Scientist: The target is a CarD-like transcriptional regulator from Clostridium: MLKVGETIFIPKYGAGIVTSIEDRELYGKVYNYIVITFIINDMKFYIPKERINIYNIRHISGKDEINAALKIIEEDIDEINNDWSKRYRGNRRKINTGNILKIAEVIRDLYYMKDKEIMPPGEEKILEEAANMIVSEIMLVFNLEIDTAYELIRKS

The starting minibinder is: GMTLEEGMKELEKYADNPNVIPVEHEKTGRYMFAMVKPDNEEEEELADLFDELFEELEKEAEEAQ

Modelled complex:
Amino acid sequence: MLKVGETIFIPKYGAGIVTSIEDRELYGKVYNYIVITFIINDMKFYIPKERINIYNIRHISGKDEINAALKIIEEDIDEINNDWSKRYRGNRRKINTGNILKIAEVIRDLYYMKDKEIMPPGEEKILEEAANMIVSEIMLVFNLEIDTAYELIRKS
Amino acid sequence: GMTLEEGMKELEKYADNPNVIPVEHEKTGRYMFAMVKPDNEEEEELADLFDELFEELEKEAEEAQ
Repeated sequence: MLKVGETIFIPKYGAGIVTSIEDRELYGKVYNYIVITFIINDMKFYIPKERINIYNIRHISGKDEINAALKIIEEDIDEINNDWSKRYRGNRRKINTGNILKIAEVIRDLYYMKDKEIMPPGEEKILEEAANMIVSEIMLVFNLEIDTAYELIRKS
Repeated sequence: GMTLEEGMKELEKYADNPNVIPVEHEKTGRYMFAMVKPDNEEEEELADLFDELFEELEKEAEEAQ
């Protein structure tokens, strides 16, 4: 069960902190809401306590796993899936897992394409989402400012 | 195009979807939605629409300052 002060990760949206647990009526429904505040954006998520376990919410990663993700981003690759539709769906799937190692693979692949100037429209937003997710987790795990965290993943 | 108010009204029809949750924009106190755990391409597109409307709210909030 989540408690106020816990640091968590929500797929697509990144790392946040449980800032309160409160009874509220929102959109005609009364629930006990777990309130999560994200560190990179101005969003507060109101998640009914009864539904908290269905969204693949996890605690933030440890330093070793983040370091492994950073090594994946730095990998040299010489092959990318040329079927853009299959690549797009695969990248969305990886991001939706919330798995930091899978997110790192997306970042690695899309940075490669950006460096080669072959990244199609529509995948820039995916890169932004993936980068924000891992950056938010780096910031909390290593207690770093956002700009410093971005410097750790900005590899060619 | 669709205005921010028209978009937010349109999103209310998804309030019963179990993957749609209320989201508050901290600076304005306004409520919107997000789709957590989209399960198919249609839901992924809807999640993108929710995110676009949130970005529009942020833009309007900045302009009001």

Colleague: All structures and binding outcomes here are computer predictions, not measurements.

Scientist: Could E41I/D48S in the binder weaken the interaction with the target?

Colleague: Yes, it likely weakens it greatly. In helix 2, E41 only grazes target R89, while D48 forms salt bridges with target K12 and R92, despite lying near target E129. The variant has no reliable bound arrangement. Removing acids beside basic residues may be the cost, but the substitutions cannot be separated. The starting design remains the running best.

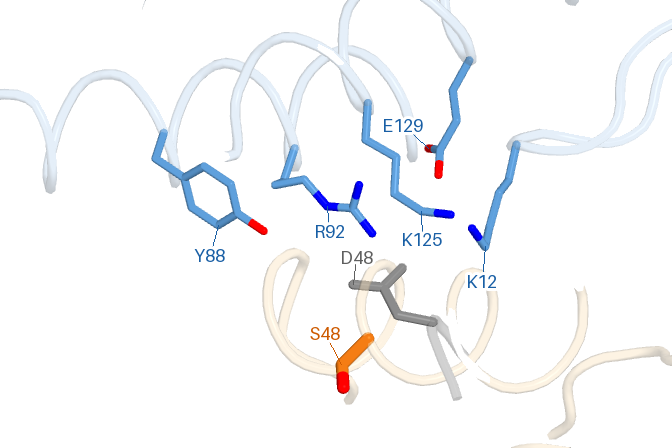
D48S, overlaid on the earlier pose near target K12, R92 and E129, with the old side chain gray, the new one orange and target residues blue. The close-ups each come from a single predicted structure, whose polar contacts are dashed; some don't hold up in repeat predictions, and the text doesn't count them.

Scientist: What is the expected outcome of E26T/A34Q relative to the running best?

Colleague: Likely improved. Loop residue E26 puts a negative charge beside target D42. Threonine removes it, keeps their backbone hydrogen bond, adds another to the D42 backbone and reaches target M43. In strand 2, A34 touches only target F45, whereas glutamine also meets target M43 and hydrogen-bonds to target Y13. Less repulsion and a fuller fit could both help, even though binder D48 loses its bridge to target K12. Both substitutions carry forward.

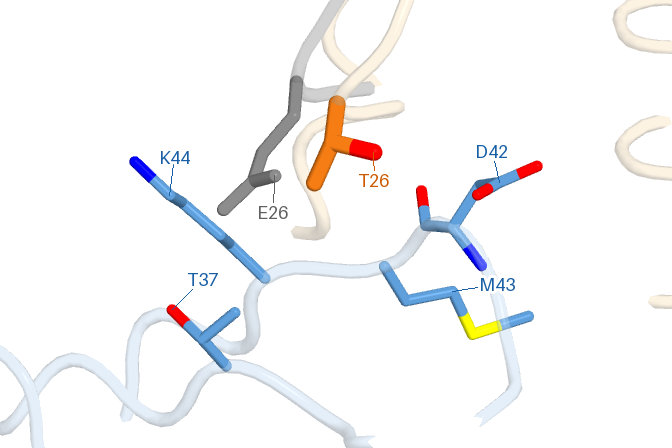
E26T beside target D42, M43 and K44.

Scientist: Should I expect M35E/F54L to leave binding intact, or change it?

Colleague: Expect a change, much for the worse. The backbone of M35, in strand 2, hydrogen-bonds to target Y13, which the glutamate hardly reaches. F54 in helix 2 rests against target M43, but leucine finds no lasting contact. The binder also shifts, and its I21 leaves target I47, so the damage may extend beyond the substituted sites.

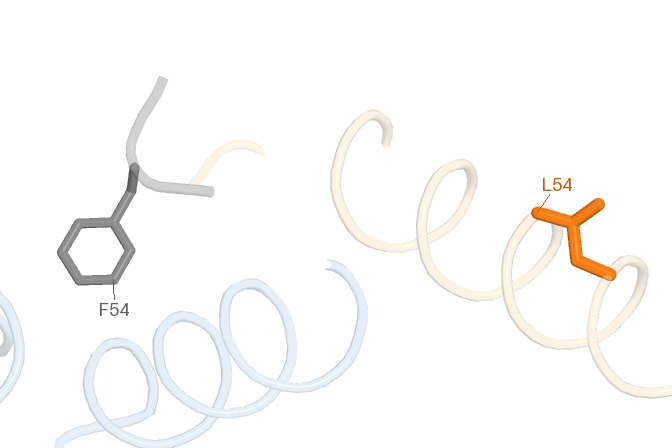
F54L, with the old binder overlaid on the new pose and no target residue near enough to draw.

Scientist: What's the binding outcome of I21L/K37Y?

Colleague: A predicted reduction. In strand 1, leucine touches the same target residues as I21: F45, I47 and Y55. Loop residue K37 hydrogen-bonds to the backbone of target I54; tyrosine bonds to that of target N56 instead and adds contact with target P11 and Y55. These contacts don't explain the decline, though leucine generally favors strands less than isoleucine does.

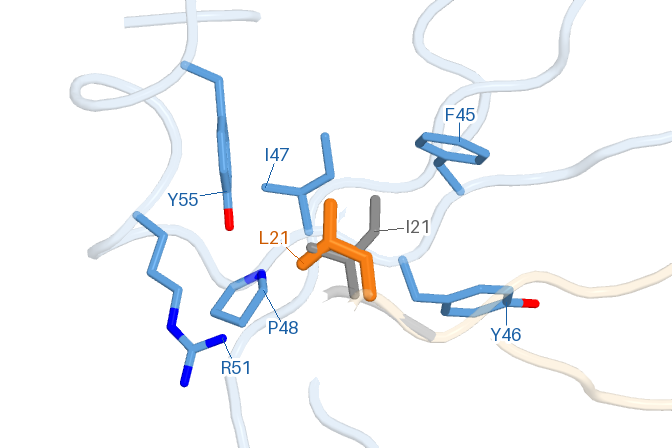
I21L among target F45, I47 and Y55.

Scientist: Could P22F/V23I weaken the interaction?

Colleague: Yes, it likely does. Both strand 1 positions keep their partners: 22 touches target L26 and Y27 and pairs with the backbone of target Y46, while 23 lies against target M43 and F45. Nearby, however, binder Q34 loses its hydrogen bond to target Y13 and its contact with M43, and binder Y31 leaves Y27. The added bulk may displace these neighbors.

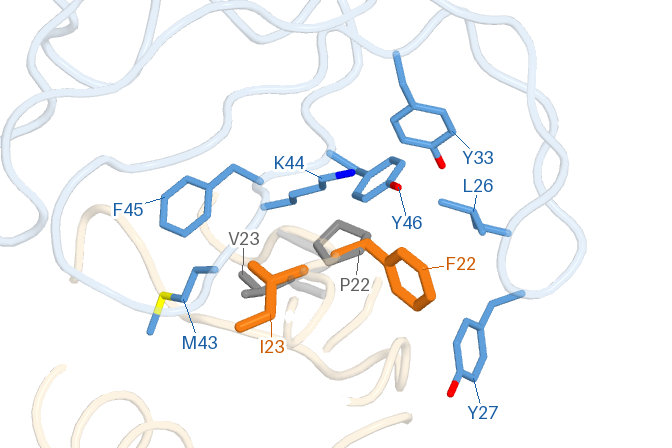
P22F/V23I with target L26, Y27, M43, F45 and Y46.

Scientist: How should E24I/E55D compare with the running best?

Colleague: Binding is likely much impaired. E24 in strand 1 lies along target K44 and hydrogen-bonds to target Y46. Isoleucine keeps the backbone pairing with K44 but cannot make the side-chain bond, and binder Y31 loses contact with target Y27 and Y46. In helix 2, the shorter D55 preserves the salt bridge to target K125. That makes position 24 the likelier cause, though it isn't isolated.

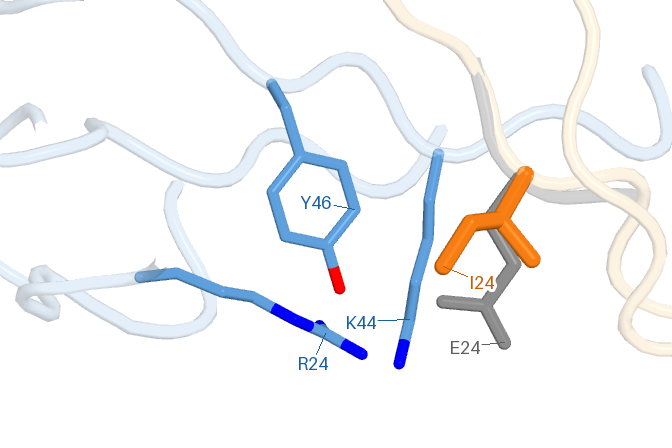
E24I near target R24, K44 and Y46.

Scientist: Would E24N/Y31R leave binding intact, or change it?

Colleague: It should change it, sharply for the worse. Asparagine keeps the backbone pairing with target K44 and the hydrogen bond to target Y46, but gives up the acid's charge. Binder Y31, in strand 2, hydrogen-bonds to target R24 and nestles against target L26, Y27 and Y46; arginine merely brushes L26 and Y27. Replacing a ring with a positive charge near R24 plausibly suits this largely aromatic patch poorly.

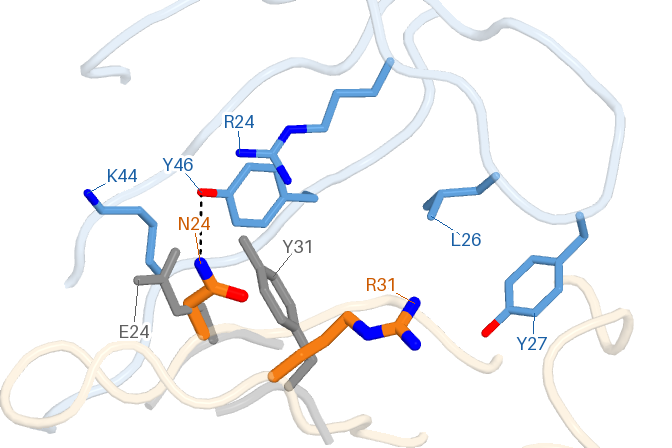
E24N/Y31R with target R24, L26, Y27, K44 and Y46.

Scientist: What's the outcome of Q34N/F54E?

Colleague: A large predicted reduction. Binder Q34 spans target Y13, M43 and F45, and binder F54 also covers M43. With both replaced, no dependable complex emerges. Asparagine may be a poor fit, and glutamate puts a charge by the nonpolar M43 and near the acidic target D42, but both explanations are inferences.

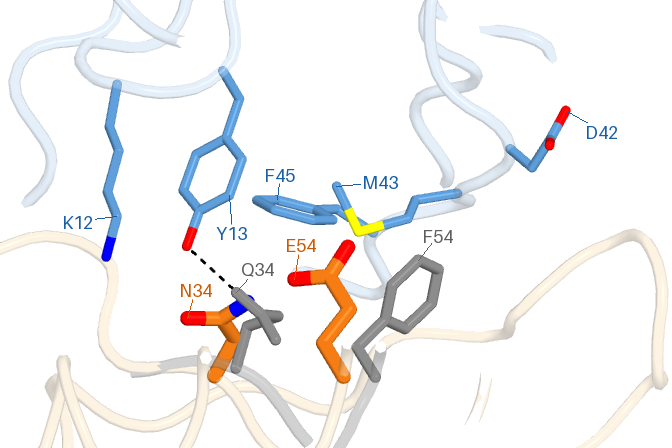
Q34N/F54E with target Y13, D42, M43 and F45.

Scientist: Could T26K/D51K weaken the interaction?

Colleague: Unlikely; it should stay similar. Like threonine, K26 pairs with the backbone of target D42, and it also reaches the backbones of target F38 and N41. In helix 2, D51 bridges to target K12 while sitting near target E129; lysine bridges to E129 instead and hydrogen-bonds to the K12 backbone. This mixed-charge patch seems to offer a partner for either sign. With no clear gain, neither substitution is kept.

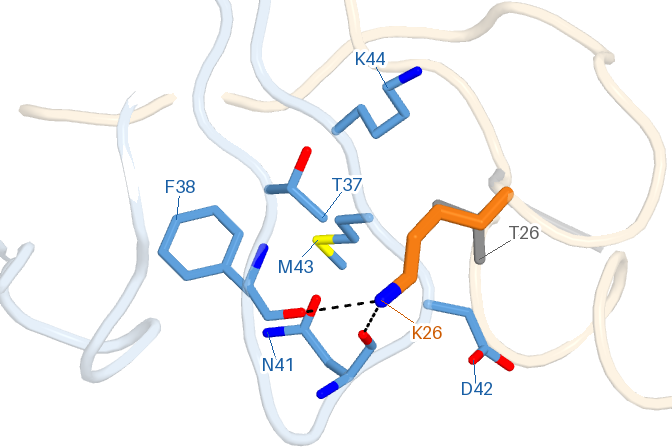
T26K with target F38, N41, D42, M43 and K44.

Scientist: What is expected of Q34I/F54Q relative to the running best?

Colleague: Likely a severe impairment. Isoleucine still touches target Y13 and F45, but loses the hydrogen bond to Y13 and the contact with target M43. Q54 still reaches M43, though with a polar amide in place of a ring. Binder V36 also comes away from Y13 and F45. Poorer coverage of this hydrophobic surface may be responsible.

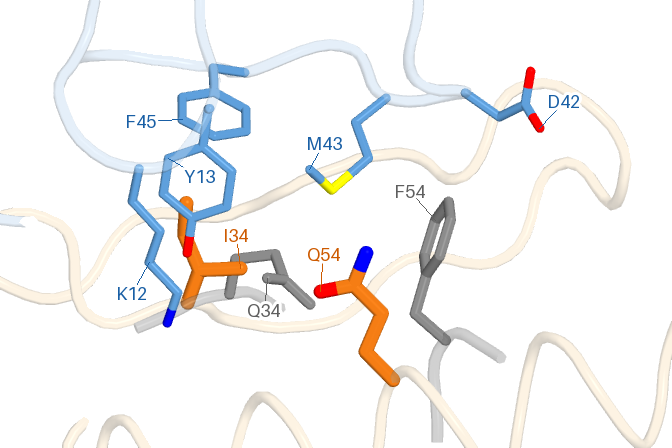
Q34I/F54Q near target Y13, M43 and F45.

Scientist: Should V23H/K27R leave binding intact, or change it?

Colleague: It is predicted to make it far worse. In the loop, arginine keeps the salt bridge that K27 makes with target D42. Histidine, like V23, touches target M43 and F45, but is larger and more polar. Binder Q34 loses M43, as it does in the V23I candidate, and binder V36 loses target Y13. Crowding at 23 is a reasonable suspicion.

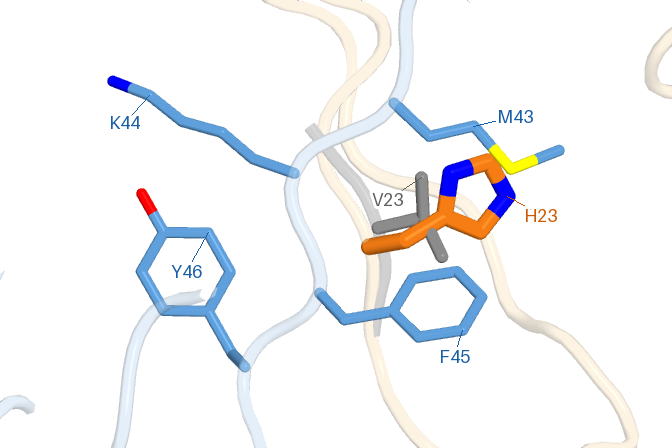
V23H against target M43 and F45.

Scientist: What's the binding outcome of P22L/K37L?

Colleague: A predicted improvement. L22 keeps the backbone pairing with target Y46 and now leans on that residue instead of target L26 and Y27. L37 trades lysine's hydrogen bond to target I54 for contact with target Y55, N56 and N96. Elsewhere, binder M8 gains L26 and binder P18 gains target R51 and I54, while binder Y31 loses its bond to target R24. Leucines may fit these surfaces better than the rings tried earlier, though credit belongs to the pair. Both join the running best.

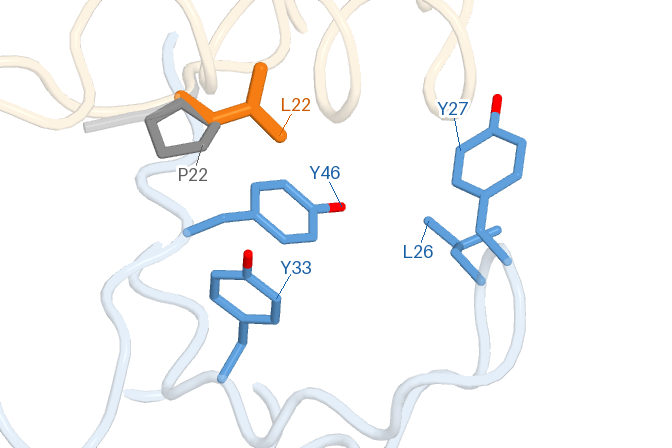
P22L with target L26, Y27 and Y46.

Scientist: Could V23A/Q34A weaken the interaction?

Colleague: Unlikely; it should stay about the same. Both alanines lose target M43 but retain target F45, and A34 still touches target Y13 without the hydrogen bond. That bond therefore looks dispensable here, and small side chains seem enough at these positions. The running best is unchanged.

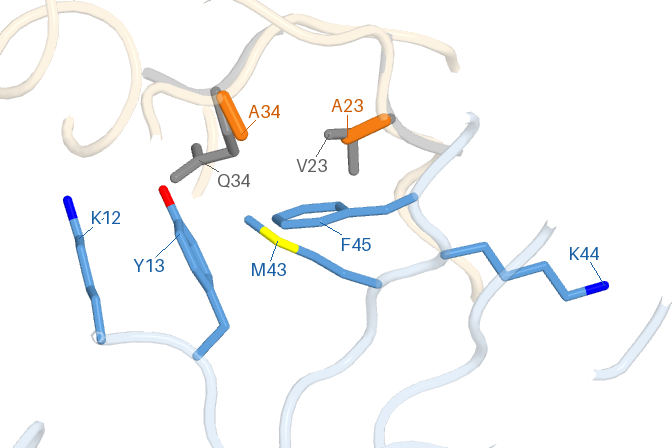
V23A/Q34A with target Y13, M43 and F45.

Scientist: How should V23A/P38A compare with the running best?

Colleague: Binding is likely impaired. This time A23 keeps both target M43 and F45, and loop position 38 has no stable target contact as proline or alanine. Yet binder L37 loses target N56, and binder P18 loses target R51 and I54. Since V23A is tolerated alongside Q34A, suspicion falls on P38A: the rigid proline may hold its loop in place.

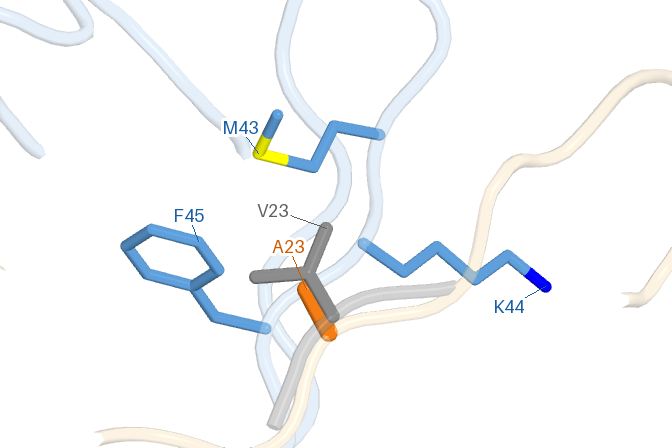
V23A beside target M43 and F45.

Scientist: Should I expect M8Q/I21V to leave binding intact, or change it?

Colleague: Expect it to stay intact. M8 in helix 1 touches target L26, Y31 and Y33, and glutamine keeps only L26. Valine at 21 loses target I47 but holds target F45 and Y55, and retains isoleucine's strand-friendly branching. The lost contacts appear secondary, but nothing is gained, so neither substitution carries forward.

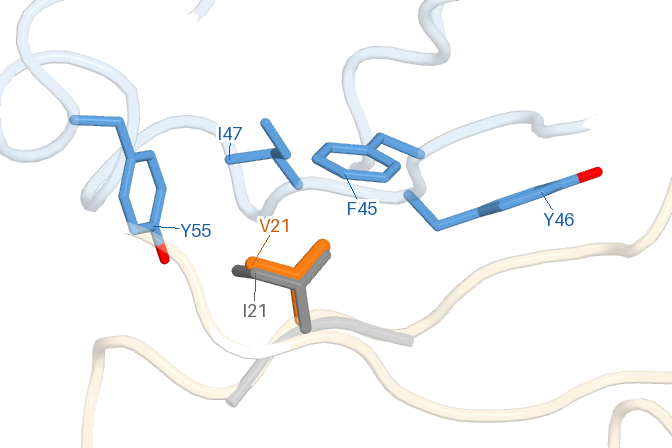
I21V with target F45, I47 and Y55.

Scientist: What's the outcome of E10L/Q34G?

Colleague: A steep predicted reduction. Position 10 in helix 1 makes no sustained target contact either way. Glycine at 34 gives up target Y13, M43 and F45 entirely, and binder I21 loses target I47. Since alanine is tolerated at 34, having no side chain may leave a gap or loosen the strand, although E10L could contribute.

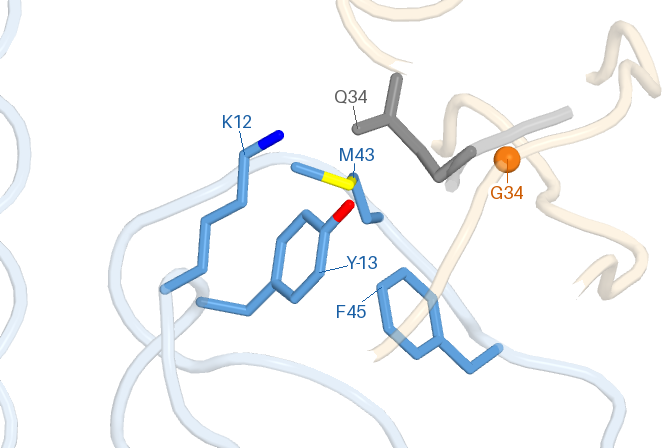
Q34G near target Y13, M43 and F45.

Scientist: Which design is best overall?

Colleague: The one carrying P22L/E26T/A34Q/K37L, predicted to bind far better than the start, with a confidently modelled interface: GMTLEEGMKELEKYADNPNVILVEHTKTGRYMFQMVLPDNEEEEELADLFDELFEELEKEAEEAQ

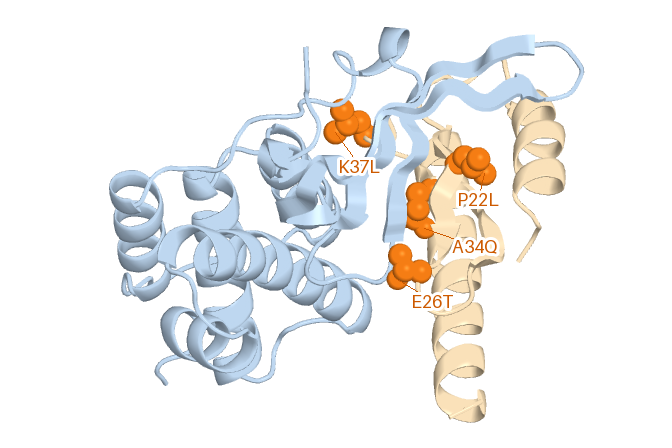
The final complex, with the target pale blue, the binder pale orange and side chains that differ from the start as orange spheres.

Scientist: What does this target want from a binder?

Colleague: The predictions favor backbone pairing from binder positions 22, 24 and 26 to target Y46, K44 and D42, with hydrophobic cover over target M43, F45 and Y55. That means isoleucine or valine at 21, a small nonpolar residue at 23, glutamine or alanine at 34, and phenylalanine at 54. Around target Y46, they favor L22, E24 and Y31 on the binder, with L37 by target Y55 and P38 behind it. Near target D42, threonine or lysine suits 26, and K27 supplies a salt bridge. In helix 2, the acids at 48 and 55 seem worth keeping, while 51 appears to accept either charge.

The predictions argue against bulk at 23, rings at 22 or 37, glycine at 34, an acid at 26 and losing the aromatics at 31 or 54. Because every candidate changes a pair of residues, each single-position preference remains an inference.